Researcher: The target is a response regulator receiver protein from Desulfobacterales: MQTIIVADDDTNLRTMLRQILEIENYHVIEADNGQKVIDYVNEHPVDLVITDLIMPKKEGIETINELSKLFPDLPIFAMSGACMTDSKLYLEIAKKLGVVQTFLKPFDINEMLNAVKSVL

The starting design is a 68-residue minibinder: DDADRYLRFAERLLEINREERDRARAEQYFQFLEYLKDRALDRLRLSARERRRFERAFDEFYYRFLRR

The two are predicted to dock like this:
């Protein structure tokens, strides 16, 4: 069973995305900040990280940069909110740091699930 | 039971949406509910009672979404 981390400080979205991924037979670990993501990946095997770019304590860009250096083979998806200026800039930075795919909220859940299948 | 799991999730989405005022977040939650509806209709052999429970939850969410 493949393990996915979902990192987002929006508790409702994070929990709903976890439940959908579990329906599709993935094991899901929730994180509400980037440091929890780093801590978990350092201690446990993880097959995919899906992270929001704006989170308290450790922002998603910092998390992506660290994961890419420490775990270059770990696929990463990035999510960002609907603020057009900041969202597009952060997603472009995430792409330069090597994320596999980006999602602007609100995103098509079927597009997310197809992308998950493609990397796992 | 998969049917009961889907019904509880749909009902939880409805509870959350009652208090949600951000249209972008409400739209994301509606996308999740539509996924559940399509998945349940395609994958589950729901009893008539289970189908009615699910359809009521979806209809209530849909009406609340349209009024926002």
């Amino acid at each position: 069973m493949q393990t996915i981390i979902v990192a987002d400080d929006d508790t409702n979205l994070r929990t709903m995305l976890r439940q959908i991924l579990e329906i599709e037979n993935y094991h899901v670990i929730e994180a509400d900040n980037g440091q929890k993501v780093i801590d978990y990946v350092n201690e446990h095997p993880v097959d995919l990280v899906i992270t929001d770019l704006i989170m308290p304590k450790k922002e998603g860009i910092e998390t992506i940069n660290e994961l890419s250096k420490l775990f270059p083979d770990l696929p990463i998806f990035a999510m960002s909110g609907a603020c057009m200026t900041d969202s597009k800039l952060y997603l472009e930075i995430a792409k330069k740091l090597g994320v596999v795919q980006t999602f602007l909220k609100p995103f098509d859940i079927n597009e997310m699930l197809n992308a998950v299948k493609s990397v796992l | 039971d998969d049917a009961d799991r889907y019904l509880r999730f749909a009902e939880r989405l409805l509870e959350i949406n009652r208090e949600e005022r951000d249209r972008a977040r409400a739209e994301q939650y509606f996308q999740f509910l539509e996924y559940l509806k399509d998945r349940a209709l395609d994958r589950l052999r729901l009893s008539a009672r289970e189908r009615r429970r699910f359809e009521r939850a979806f209809d209530e969410f849909y009406y609340r979404f349209l009024r926002r």

What is the site like?

Modeller: Target helices present a hydrophobic patch of L13, M16, I20, I23, I109 and L113, bordered by acidic E22 and E24 and a loop carrying P106 and F107. The binder covers it with its first two helices. All structures and effects described here are model predictions, untested by experiment.

Researcher: What does R5Q+F32L do to the binder?

Modeller: Predicted binding is about the same. In helix 1, Q5 gives up a salt bridge to target E22. In helix 2, L32 keeps the phenylalanine's contacts with target L13, M16, I20 and I109 and adds L17. The effects could be small or could offset each other. The starting design remains the current lead.

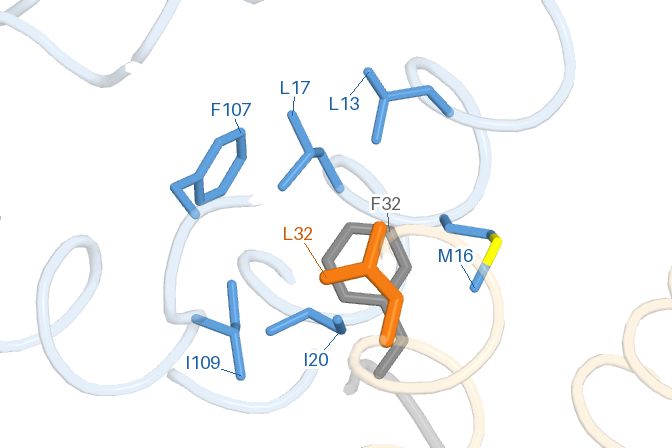
F32L beside target L13, M16, L17, I20, F107 and I109, with the old side chain gray, the new one orange and target residues blue. Each close-up shows one of several predicted models, with close polar atoms joined by dashes; the text counts only contacts that most of the models share.

Researcher: And E27H?

Modeller: It leaves predicted binding essentially unchanged and is not kept. Both side chains rest against target P106 from helix 2, suggesting that this contact needs no negative charge.

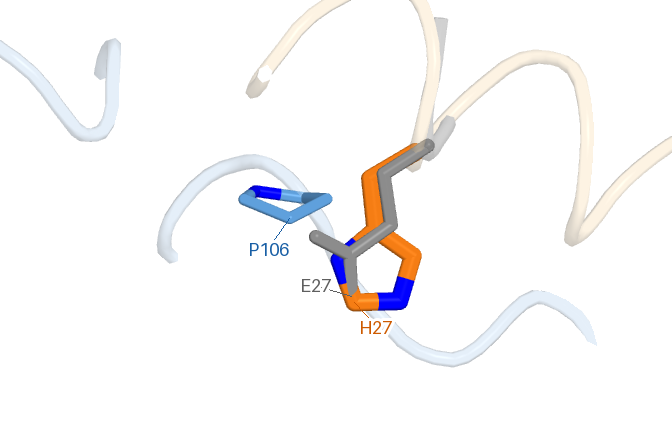
E27H next to target P106.

Researcher: What about Y29R+Y35F?

Modeller: The pair is predicted to weaken binding. Binder Y29 lies against target N12 and M16, while Y35 contacts I20, I109 and L113 and hydrogen-bonds to E24. Phenylalanine lacks the hydroxyl for that bond, and arginine replaces a ring with a charge. Either could matter, and the variant has no reliable pose.

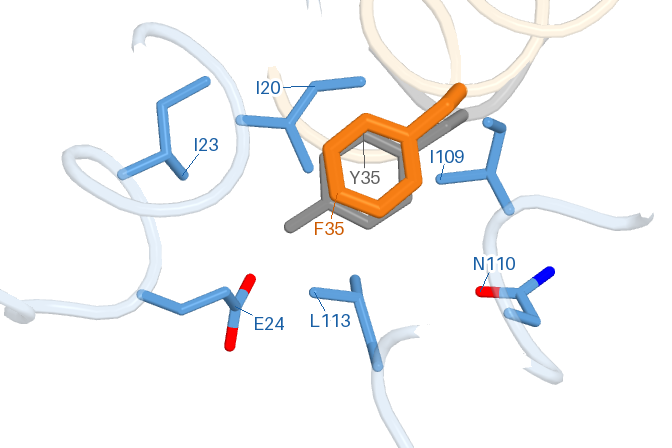
Y35F with target I20, I23, E24, I109, N110 and L113.

Researcher: How does R25N fare?

Modeller: Weaker binding is predicted, with an uncertain pose. Binder R25 only grazes target D10, so direct contact explains little. Shorter, neutral asparagine may forfeit an attraction to that acid.

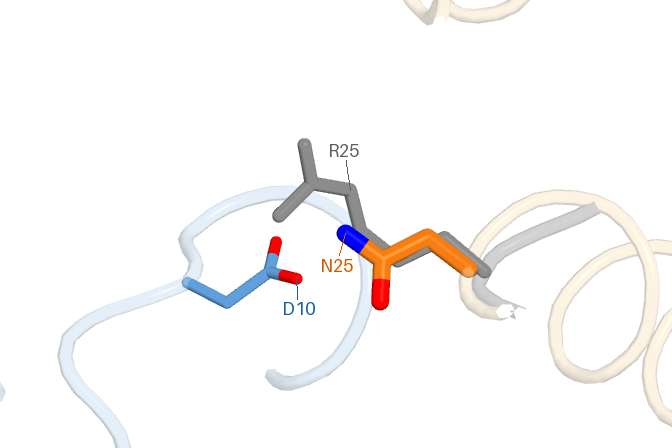
R25N near target D10.

Researcher: What happens with Q28V+Q31Y?

Modeller: Together they are predicted to weaken binding. Binder Q28 sits against target P106 and F107 and hydrogen-bonds to the F107 backbone, which a valine side chain cannot do. Q31 only brushes the same loop, where tyrosine adds bulk. With no dependable pose, neither can be singled out.

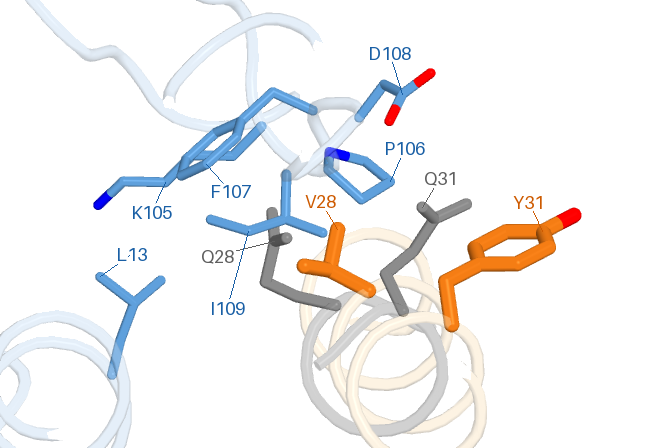
Q28V+Q31Y laid onto the earlier design's pose, with target L13, K105, P106, F107, D108 and I109.

Researcher: And Y35N+L36M?

Modeller: This design is predicted to weaken binding and cannot be placed with confidence. Asparagine is probably too short and polar to cover target I20, I109 and L113 as tyrosine does. Binder L36, which skims target I23, changes too and may contribute.

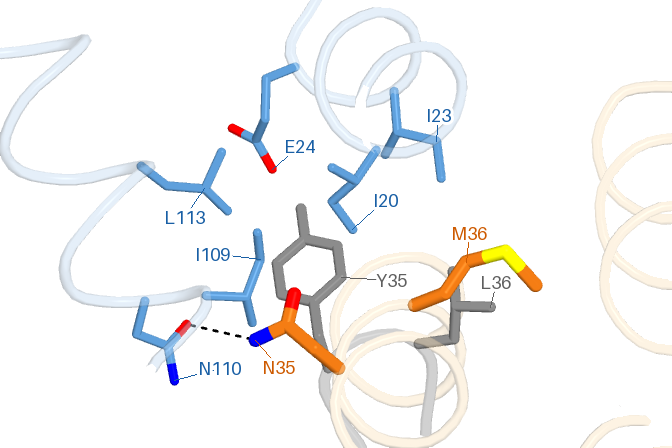
Y35N+L36M with target I20, I23, E24, I109, N110 and L113.

Researcher: What about Y35A+L36M?

Modeller: Predicted binding weakens, and the pose is again uncertain. Alanine removes both the ring and the bond to target E24. The designs replacing binder Y35 suggest that tyrosine suits this boundary between hydrophobic and acidic surface, though each carries another substitution.

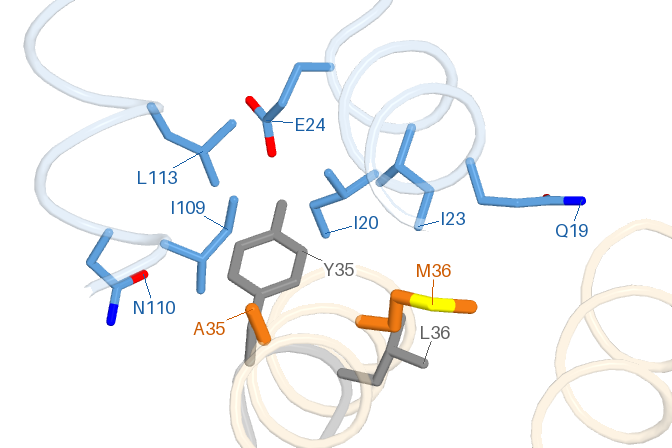
Y35A+L36M with target Q19, I20, I23, E24, I109, N110 and L113.

Researcher: What does D42S do?

Modeller: It is predicted to strengthen binding greatly, and this design becomes the current lead. The contacts do not explain it: neither residue at this helix 2 position touches the target consistently, and binder Y29 even loses contact with target M16. Removing a negative charge might ease repulsion from target acids, but that is conjecture.

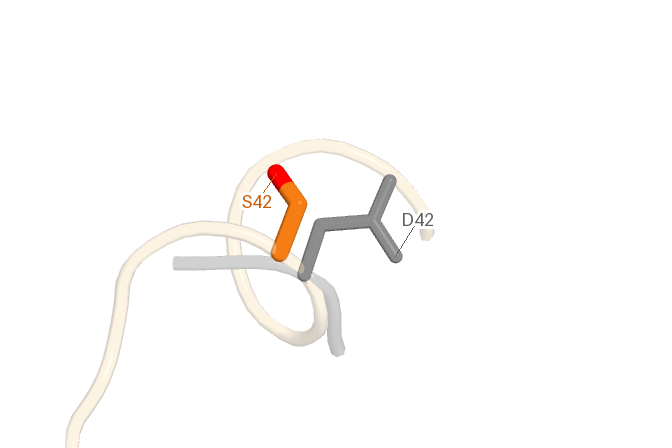
D42S, with no target residue close enough to be drawn.

Researcher: With S42 in place, what about F9K?

Modeller: Much weaker binding is predicted, without a reliable pose. From helix 1, binder F9 covers target M16, Q19, I20 and I23. A charged lysine is probably a poor fit for that mostly nonpolar surface.

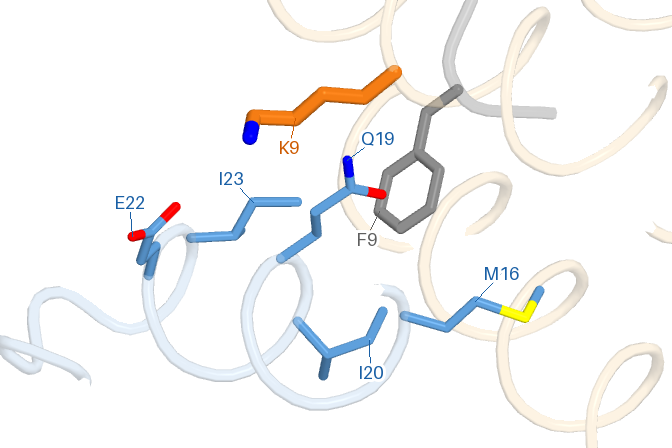
F9K with target M16, Q19, I20, E22 and I23.

Researcher: And F9D+E27H?

Modeller: These are predicted to weaken binding sharply. Binder D9 forms a salt bridge with target R18 and a hydrogen bond with Q19, but leaves M16, I20 and I23. H27 still touches target P106 and made little difference earlier, so aspartate is the likelier cause. New polar bonds apparently fail to compensate for placing a charge here.

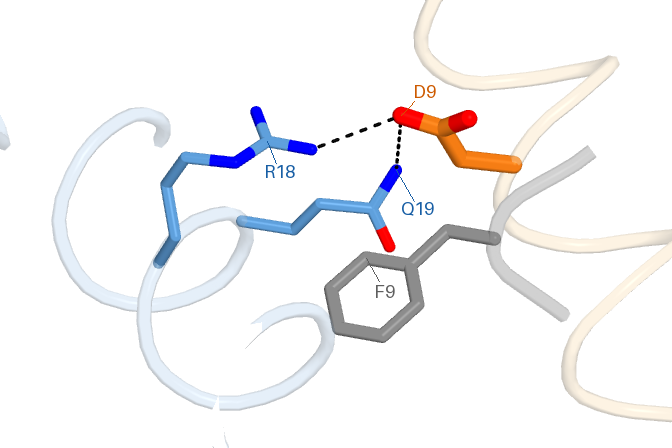
F9D with target R18 and Q19, the old binder laid onto the new pose.

Researcher: How about L36E?

Modeller: It is predicted to weaken binding substantially, and the pose is unresolved. Binder L36 has only a glancing contact with target I23, so lost packing against the target explains little. Glutamate may be unwelcome beside a hydrophobic patch with an acidic rim.

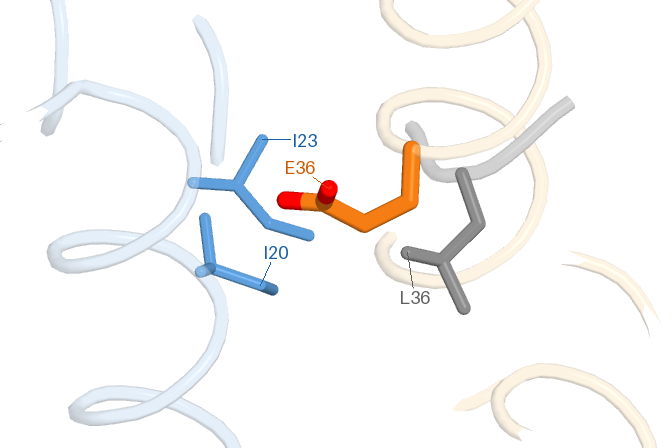
L36E laid onto the earlier design's pose, with target I20 and I23.

Researcher: What happens with R39K?

Modeller: Predicted binding is far weaker. Yet lysine retains the salt bridge from helix 2 to target E24 and adds contact with I23, so the contacts do not account for the loss. Arginine's broader, flatter charged group may offer better hydrogen-bonding geometry.

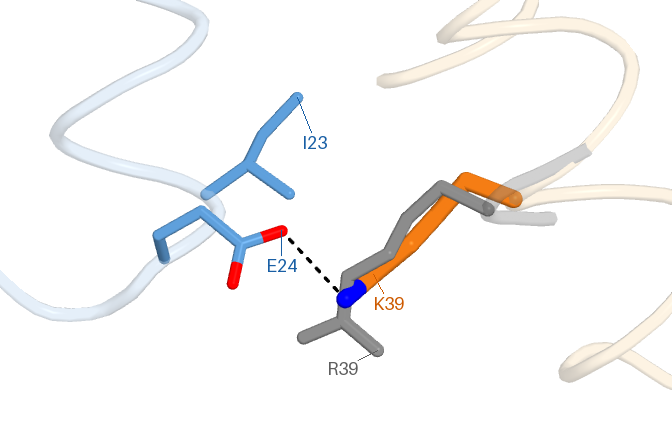
R39K with target I23 and E24.

Researcher: And F9L+F61M?

Modeller: The pair is predicted to strengthen binding markedly, and it joins D42S in the current lead. Binder L9 keeps only target Q19 among the phenylalanine's partners, and position 61, in helix 3, has no persistent target contact before or after. The contacts leave the gain unexplained. Packing within the binder might change, but neither substitution can be credited alone.

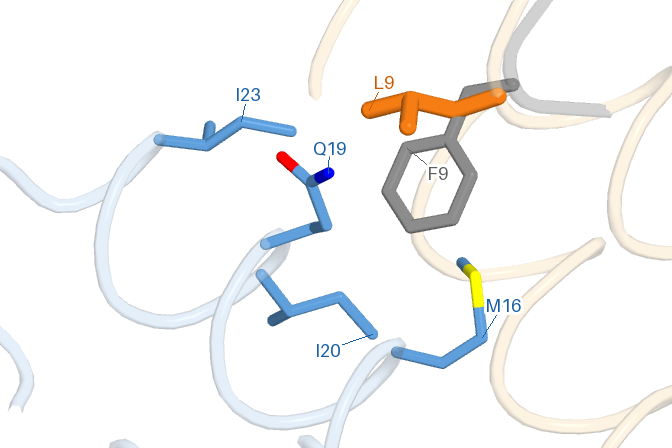
F9L with target M16, Q19, I20 and I23.

Researcher: What does R39M do to that design?

Modeller: It is predicted to weaken binding. Neutral methionine loses the salt bridge to target E24, and nearby binder R43 loses its hydrogen bond to the target I23 backbone. Since lysine also fares poorly, the preference seems to be for arginine itself rather than any positive charge.

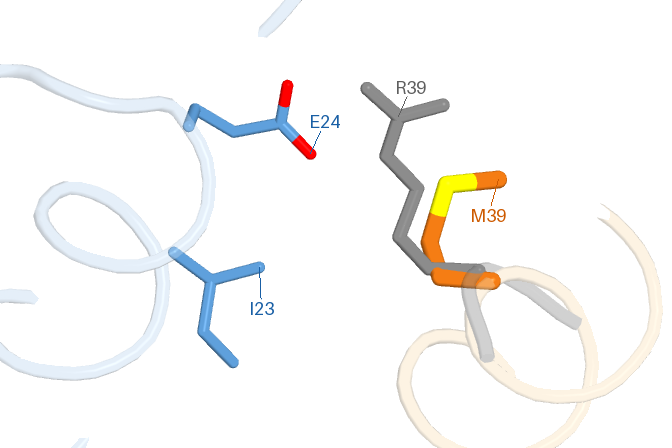
R39M with target I23 and E24.

Researcher: What about L9K?

Modeller: A large drop in binding is predicted. Lysine keeps target Q19 and adds I23, while binder R43 loses its packing against I23. As with the earlier lysine and aspartate, charge appears to suit position 9 poorly, even when the side chain makes contacts.

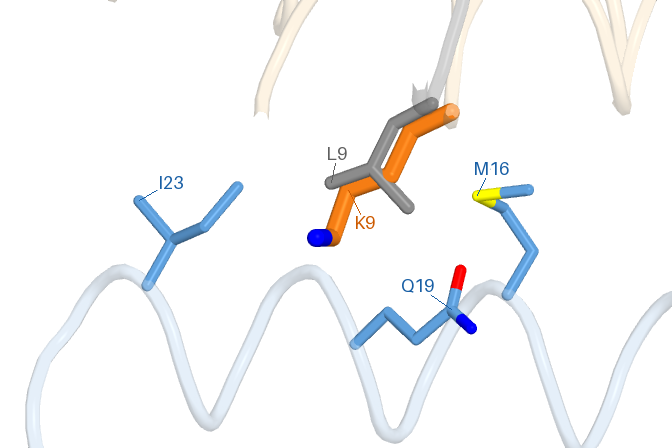
L9K with target M16, Q19 and I23.

Researcher: And L36H+R39F?

Modeller: They are predicted to weaken binding severely, with no trustworthy pose. Phenylalanine cannot form arginine's salt bridge to target E24, and histidine puts a polar ring where leucine skims target I23. Both may contribute.

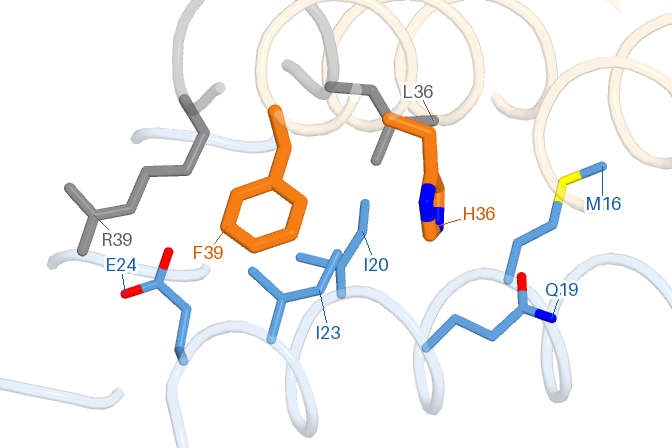
L36H+R39F with target M16, Q19, I20, I23 and E24.

Researcher: Which design is best overall?

Modeller: The one with F9L+D42S+F61M. It is predicted to bind far more strongly than the start, with a confidently modelled interface. Its sequence is: DDADRYLRLAERLLEINREERDRARAEQYFQFLEYLKDRALSRLRLSARERRRFERAFDEMYYRFLRR

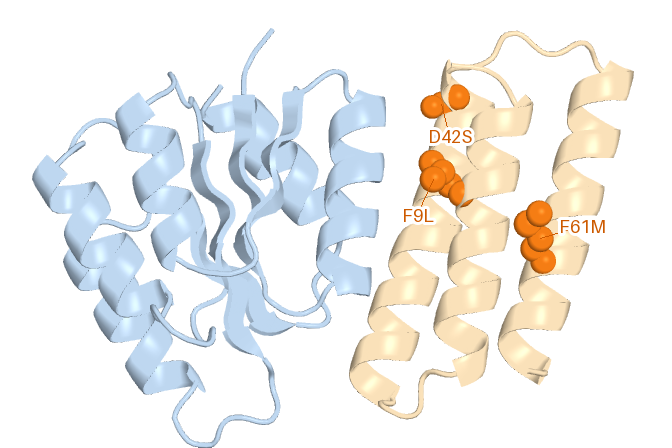
The final complex, with the target pale blue, the binder pale orange and side chains that differ from the start as orange spheres.

Researcher: So what does this target want from a binder?

Modeller: The predictions favor nonpolar coverage of the patch, with polar partners around its rim. Binder position 32 suits a hydrophobe, phenylalanine or apparently leucine, over target M16, I20 and I109. Y35 covers target I20, I23, I109 and L113 while hydrogen-bonding to E24. Binder R39 and R43 also pair with E24, R25 pairs with target D10, and Q28 bonds to the target F107 backbone.

The predictions also favor an uncharged hydrophobe at binder position 9, leucine when accompanied by M61, and serine over aspartate at 42, although 42 and 61 make no lasting target contact. Position 27 tolerates glutamate or histidine. They disfavor charge at 9, glutamate at 36, asparagine at 25 and replacing R39, even with lysine. Replacing Y35 or Q28 also looks costly, though that evidence comes only from paired substitutions.